The site on this flavodoxin asks a binder to solve two chemical problems at once. Its loops present aromatic rings, which generally favor being covered, among acidic side chains, hydroxyls and backbone groups that need new hydrogen-bonding partners if they lose their water.

Target sequence: MNQIVICVGSVYGAALETARAVRTALQAEGFSVELHEAPTLASVTETEGAVLICTSTTGTGDLPENIAPLYQGLTNEYPNIVGRPFGVITLGDSSYFESFGGAGDLIFEAFTELAAKPLSPLLKIDAQETADPEEVAVPWSREWARQLTNQ

Starting design, a helical minibinder of 72 residues: SHERNLLYRVLEMLDIFEKGGAQVRDRLASDPEAADRNAAALREALERIPDSFTPEQLAAVRSNLAFIRSIQ

Computed backbone of the complex, before any changes:
């Protein structure tokens, strides 16, 4: 499998810039990568390959507005995405909540409830632990994408 | 870059403070280490990238830093 669709949830640009760094790294690995800055259910159902979610968290655990249509589509329309490979990268800040990165939890659960295939555990990147999210996200994404190269 | 990531982090902090209201303030009041780390980020932004903010954003940075100092 050579195709990856990155769906971004971002308010101020941190997750978008993280996603752009991930796209560059995966393209250098030979993957065909699309990046959707305003993802909808069609971003998943009308594409092939693996889905990688890269989202920040707003408020007290909410999804950014630009990725909410995708989440609503997954939870309301019940698409057939059984076995679709996916991963989730979420940005958060543990200084505000014990369970930071709630946007990532919501999306990870939505995919798993539809029987999509998580290739790795949800990645939560904590602003309290790193100033540069791409330094965590890029190496993780290479390892995640390596799982798409099966027999 | 570090300065760009600092800007994004601070803008997200301002958004969390605005939307989270009393819940966020109570959390910071009850966790001195989190309060210290948030104050340090706000101070770093004022020292390194003050011109990257609108006047309204800069006022919010100063206001939130003053709040955190008041609970320390």
């Amino acid at each position: 499998m050579n195709q990856i669709v990155i769906c971004v949830g971002s308010v101020y640009g941190a997750a978008l810039e993280t996603a752009r760094a991930v796209r560059t790294a995966l393209q250098a690995e030979g993957f065909s990568v699309e990046l959707h800055e305003a993802p909808t259910l069609a971003s998943v159902t009308e594409t092939e390959g693996a889905v990688l979610i890269c989202t920040s968290t707003t408020g007290t655990g909410d999804l950014p507005e630009n990725i909410a249509p995708l989440y609503q589509g997954l939870t309301n329309e019940y698409p057939n995405i059984v076995g679709r490979p996916f991963g989730v990268i979420t940005l958060g800040d543990s200084s505000y909540f014990e369970s930071f990165g709630g946007a990532g939890d919501l999306i990870f659960e939505a995919f798993t409830e539809l029987a999509a295939k998580p290739l790795s555990p949800l990645l939560k990147i904590d602003a309290q632990e790193t100033a540069d999210p791409e330094e965590v996200a890029v190496p993780w994404s290479r390892e995640w994408a390596r799982q798409l190269t099966n027999q | 870059s570090h300065e760009r990531n600092l800007l994004y982090r601070v803008l997200e902090m301002l958004d969390i403070f605005e939307k989270g209201g009393a819940q966020v303030r109570d959390r910071l009041a009850s966790d001195p280490e989190a309060a210290d780390r948030n104050a340090a980020a706000l101070r770093e932004a004022l020292e390194r990238i003050p011109d990257s903010f609108t006047p309204e954003q800069l006022a919010a940075v100063r206001s939130n830093l003053a709040f955190i100092r008041s609970i320390q």

Nothing here rests on measurement: every structure and outcome is computed.

At the start, the binder's first helix lies against target Tyr12, Gly13, Ala14 and Glu17. The end of that helix joins the second and third helices around target Tyr96. Each round makes a swap in the binder and compares it with the parent, the best design up to that point.

## Round 1: N5R

The N5R variant is predicted to bind less tightly than the parent. Binder Asn5, early in the first helix, hydrogen-bonds to target Asp132 and Glu134. Arginine might seem a natural partner for these acids, but the variant cannot be placed on the target with confidence. A compact amide may fit here better than a long charged chain. Asn5 stays.

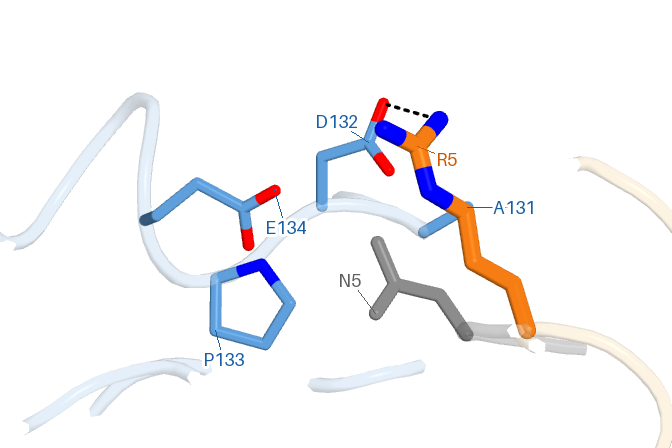
N5R beside target Ala131, Asp132, Pro133 and Glu134, with the old side chain in gray, the new one in orange and target residues in blue. These views use one predicted model apiece and draw its polar contacts as dashes; some don't hold up in repeat predictions, and the text doesn't count them.

## Round 2: L28P

With L28P, the binder likely ranks below the parent in predicted binding. Leu28, in the binder's second helix, rests against target Tyr96, whereas the proline variant has no reliable bound arrangement. Proline lacks the backbone hydrogen that a helix uses, so it probably disturbs the helix as well as removing leucine's nonpolar surface. The swap is dropped.

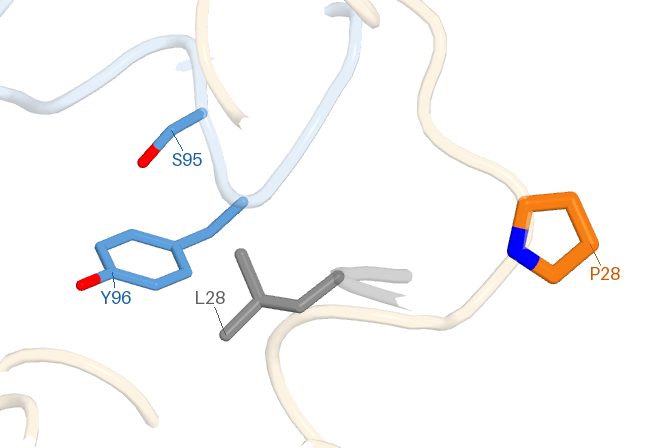
L28P near target Ser95 and Tyr96, with the variant laid onto the parent's pose.

## Round 3: R37P

Predicted affinity after R37P is reduced. Arg37, in the binder's third helix, lies along target Gln128 and hydrogen-bonds to it. With proline, the binder's placement is again uncertain. Either the missing side chain or a distorted helix could be responsible, and this round cannot separate them. The parent is unchanged.

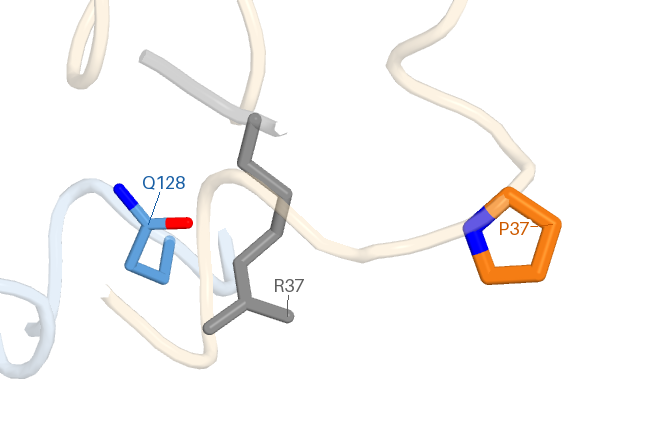
R37P near target Gln128, with the variant superimposed on the parent's pose.

## Round 4: R27K

The R27K variant is expected to bind about as tightly as the parent. From the binder's second helix, Arg27 hydrogen-bonds to the backbone of target Ser95, leans on Tyr96 and forms a salt bridge with Glu98. Lysine touches Ser95 and Tyr96 but makes neither polar link. This suggests that a long, positive side chain against the loop is enough in this pose. With nothing gained, Arg27 stays.

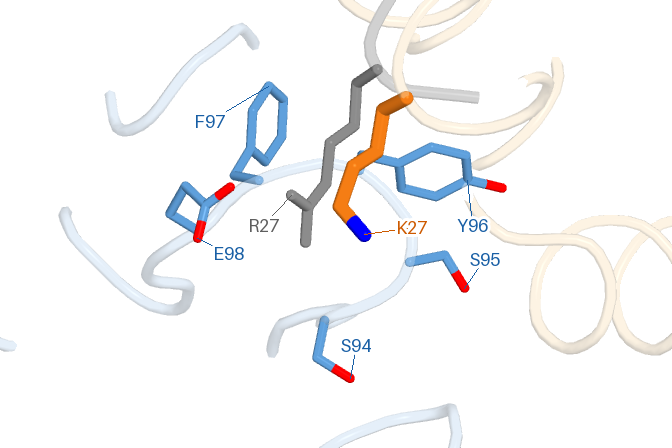
R27K beside the target loop from Ser94 to Glu98.

## Round 5: R37Q

With R37Q, the binder is predicted to rank alongside the parent. Glutamine keeps the contact with target Gln128 but loses the hydrogen bond. Neither that bond nor arginine's charge appears essential, which makes helix distortion the more plausible reason for proline's effect at this position. Arg37 is retained.

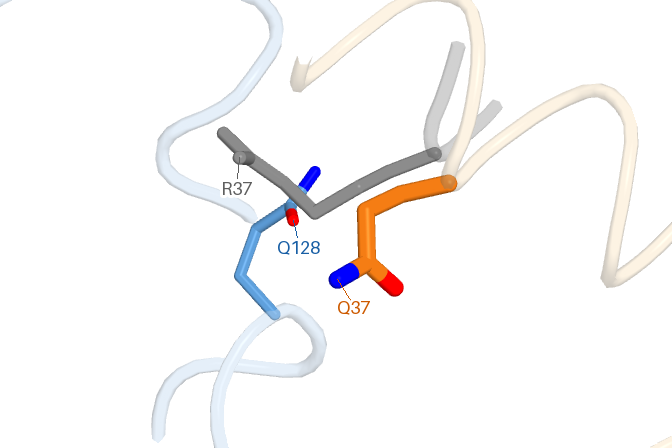
R37Q next to target Gln128.

## Round 6: L14A

Modelled affinity after L14A is improved. Neither leucine nor alanine at this first-helix position keeps a steady hold on the target, and the differences appear nearby. Binder Asp15 moves its hydrogen bond from target Tyr12 to Thr58, binder Lys19 also bonds to Thr58, and binder Val24 meets target Phe97. Removing bulk may let the binder settle differently against the loops. L14A becomes the parent.

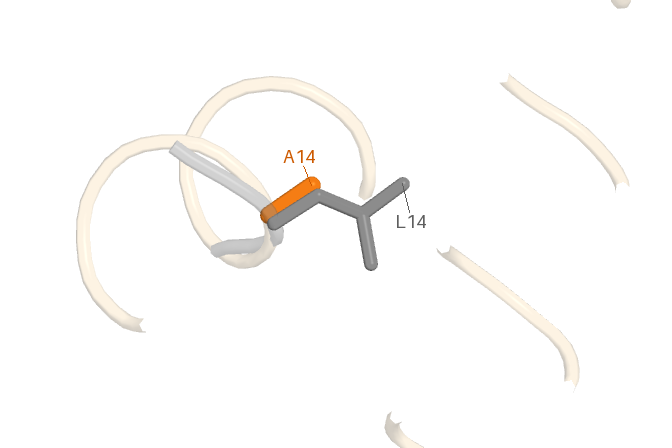
L14A on the binder, with no target residue close enough to be drawn.

## Round 7: R4H

The R4H variant is predicted to bind more tightly than the parent. In this parent, Arg4 of the binder's first helix simply rests against target Glu17. Histidine keeps that contact and adds a hydrogen bond, while binder Tyr8 and the backbone of Ser1 also bond to Glu17. Binder Asp15 leaves target Tyr12, and the recent bonds to target Thr58 disappear. Better pairing around Glu17 plausibly outweighs those losses. R4H is carried forward with L14A.

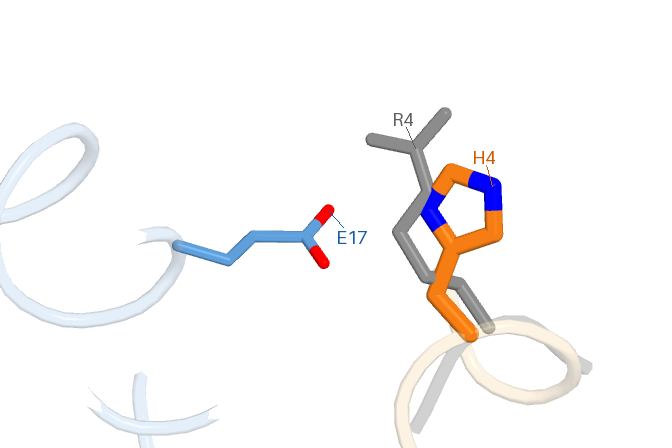
R4H next to target Glu17.

## Round 8: E18M

With E18M, predicted binding falls below the parent's. Binder position 18 lies in the loop after the first helix, and neither side chain engages the target consistently. Even so, binder Ser1 loses its backbone bond to target Glu17, and binder Phe17 comes away from target Tyr96. The effect seems indirect, perhaps through a change in loop shape. Glu18 stays.

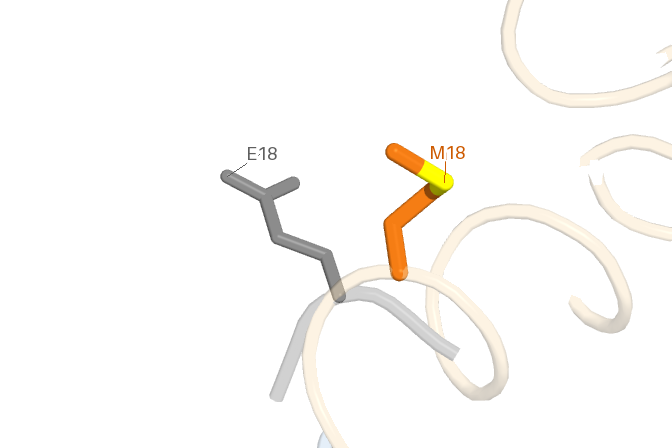
E18M on the binder, with no target residue within drawing range.

## Round 9: Y8L

Computed affinity after Y8L is reduced. Tyr8, in the binder's first helix, spreads across target Tyr12, Gly13, Ala14 and Glu17 and hydrogen-bonds to the last. Leucine reaches only Ala14. Binder Ser1 and His4 also lose their bonds to Glu17, and binder Arg9 leaves target Ala127. Contacts from farther along the binder return at target Tyr12 and Thr58 but evidently do not compensate. The position seems to need tyrosine's broad ring, its hydroxyl or both, and Tyr8 is kept.

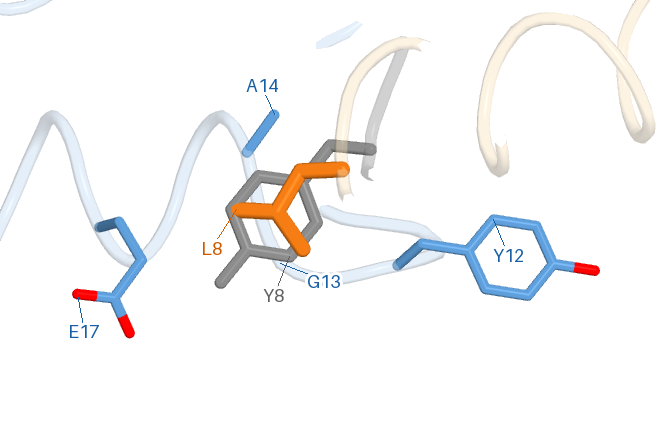
Y8L against target Tyr12, Gly13, Ala14 and Glu17.

## Round 10: F17W

The F17W variant is modelled as binding about as tightly as the parent. Phe17, at the end of the binder's first helix, sits against target Tyr96. Tryptophan does the same and adds a hydrogen bond to it, while binder Arg37 gains contact with target Gln128. There appears to be room for the larger ring, but the added contacts bring no clear benefit. Phe17 stays.

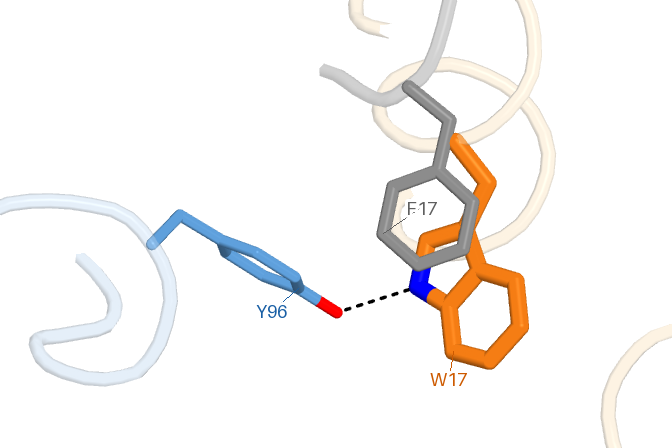
F17W beside target Tyr96.

## Round 11: N5W

With N5W, the binder is expected to rank below the parent. Binder Asn5 hydrogen-bonds to target Asp132 and Glu134 and touches Pro133. Tryptophan covers these residues and reaches target Ala14 and Glu17, but makes no hydrogen bonds to them. Binder Ser1 loses its bond to Glu17, binder His4 no longer rests on it, and binder Arg9 leaves target Ala127, although contacts at target Tyr12 and Thr58 return. Together with N5R, this suggests that a small polar residue suits the spot better than a large one. The swap is dropped.

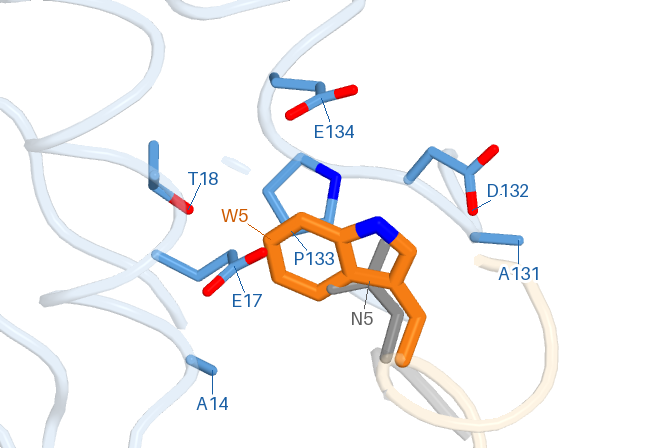
N5W among target Ala14, Glu17, Thr18 and Ala131 to Glu134.

## Round 12: R9K

Predicted affinity after R9K is reduced. Arg9, in the binder's first helix, lies against target Ala127, whereas lysine hydrogen-bonds to that residue's backbone. Binder Asp15 regains target Tyr12, and binder Asn38 loses a bond to target Gln128. Since the charge is the same, arginine's reach or flat end group may be what matters. Arg9 remains.

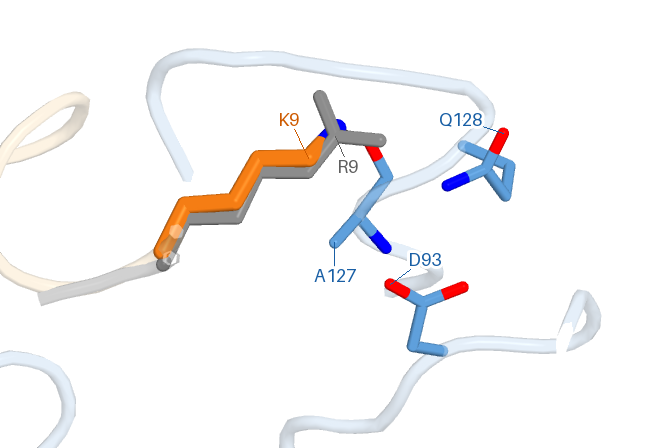
R9K near target Asp93, Ala127 and Gln128.

## Round 13: I16T

The I16T variant is computed to bind more tightly than the parent. Both side chains touch target Tyr96 from late in the binder's first helix. With threonine, binder Arg27 meets target Phe97 and bonds to its backbone, and binder Asp15 settles against target Tyr12. In exchange, Tyr96 loses its contact with binder Leu28 and its bond to binder Asn38. The smaller, more polar residue may let the target loop seat more favorably. I16T joins the parent.

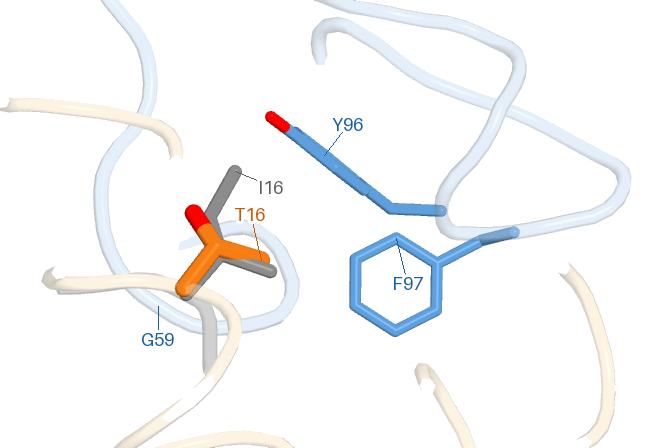
I16T near target Gly59, Tyr96 and Phe97.

## Round 14: N38S

With N38S, the binder likely ranks above the parent in predicted binding. Asn38, in the binder's third helix, hydrogen-bonds to target Ser95 and Gln128. The shorter serine bonds to target Tyr96 instead, and the binder shifts on the target. Binder His4 leaves target Glu17 to touch and bond with Asp132, which loses its bond to binder His2, and binder Asn5 meets target Ala131. The gain may come from this repositioning as much as from serine's own bond. N38S is carried forward.

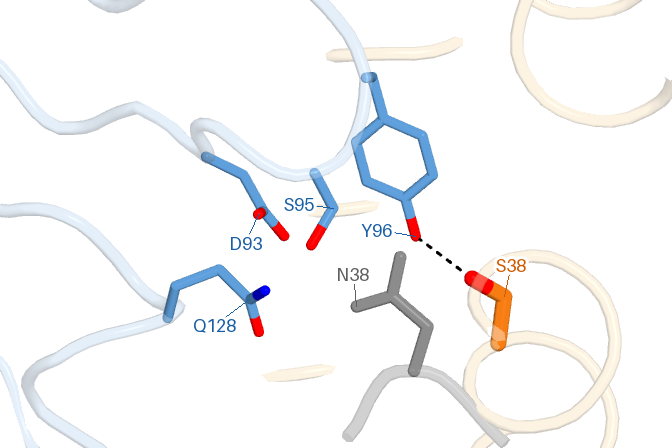
N38S near target Asp93, Ser95, Tyr96 and Gln128.

## Round 15: S63A

Expected affinity after S63A is sharply reduced. Position 63, in the binder's fourth helix, has no persistent target contact as either serine or alanine. Elsewhere, binder Arg9 loses a salt bridge with target Asp93. The hydroxyl might support the binder's own structure, but the contacts do not explain so large a drop. Ser63 stays.

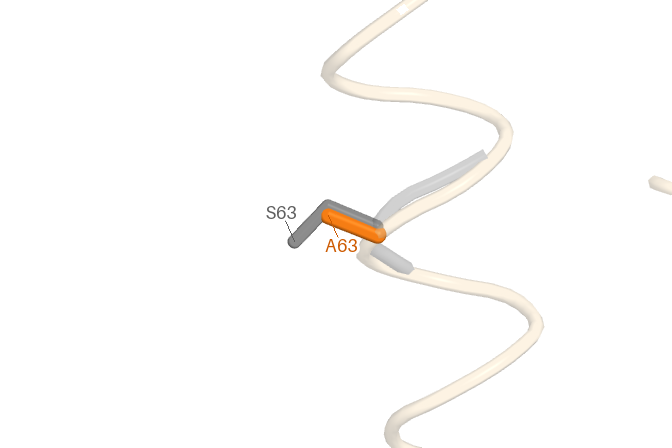
S63A with the parent laid onto the variant's pose and no target residue near enough to be drawn.

## Round 16: A34T

The A34T variant is predicted to bind far less tightly than the parent. Ala34, in the binder's third helix, only grazes target Ser95, while threonine presses on both Ser95 and Tyr96. Its branched side chain may crowd that loop, and it is also generally less suited to a helix than alanine. The swap is dropped.

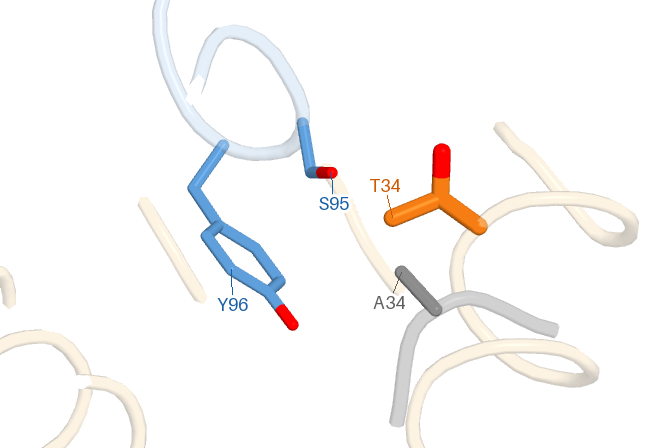
A34T beside target Ser95 and Tyr96.

## The resulting design and what the target favors

The best design is the one from round 14, which carries R4H, L14A, I16T and N38S. It ranks far above the start in predicted binding, and its interface is modelled with confidence.

Final sequence: SHEHNLLYRVLEMADTFEKGGAQVRDRLASDPEAADRSAAALREALERIPDSFTPEQLAAVRSNLAFIRSIQ

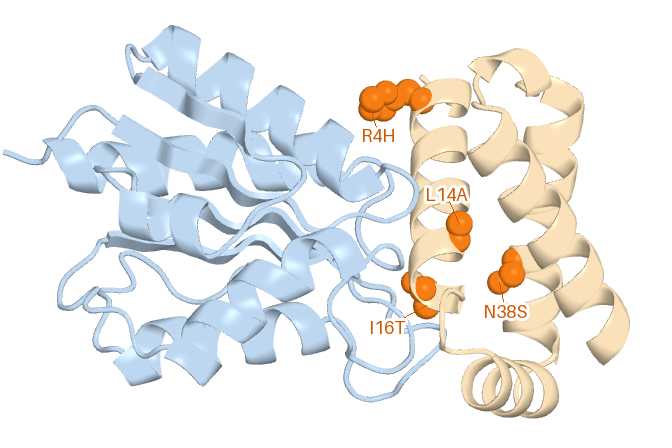
The final complex, with the target in pale blue, the binder in pale orange and the side chains that differ from the start as orange spheres.

Several contacts differ from those of earlier rounds. Binder Ala14 now touches target Tyr12, as do Glu56 and Ala60 of the binder's fourth helix. Binder Glu18 bonds to Tyr12 and the backbone of target Gly59, and binder Lys19 forms a salt bridge with target Glu65. Most swaps precede the shift in pose, so their lessons transfer with some uncertainty.

The predictions favor a first helix that combines broad coverage with well-placed polar groups. Binder Tyr8 spans target Ala14, Glu17, Pro133 and Glu134 and bonds to Thr18 and Glu134. Binder His4 and Asn5 offer moderately sized polar side chains to target Asp132 and Ala131, binder Arg9 pairs with target Asp93, and binder Asp15 bonds to target Ser56 and the backbone of Val11 and Tyr12.

Around target Tyr96 and Phe97, the favored binder has an aromatic ring at 17, nonpolar residues at 24 and 28, a long positive side chain at 27, and small hydroxyl-bearing residues at 16 and 38. It has alanine at 14 and 34 and retains Glu18 and Ser63. The predictions argue against proline in the contacting helices, leucine at 8, lysine at 9, and extra bulk at 5 or 34, even when that bulk touches more of the target.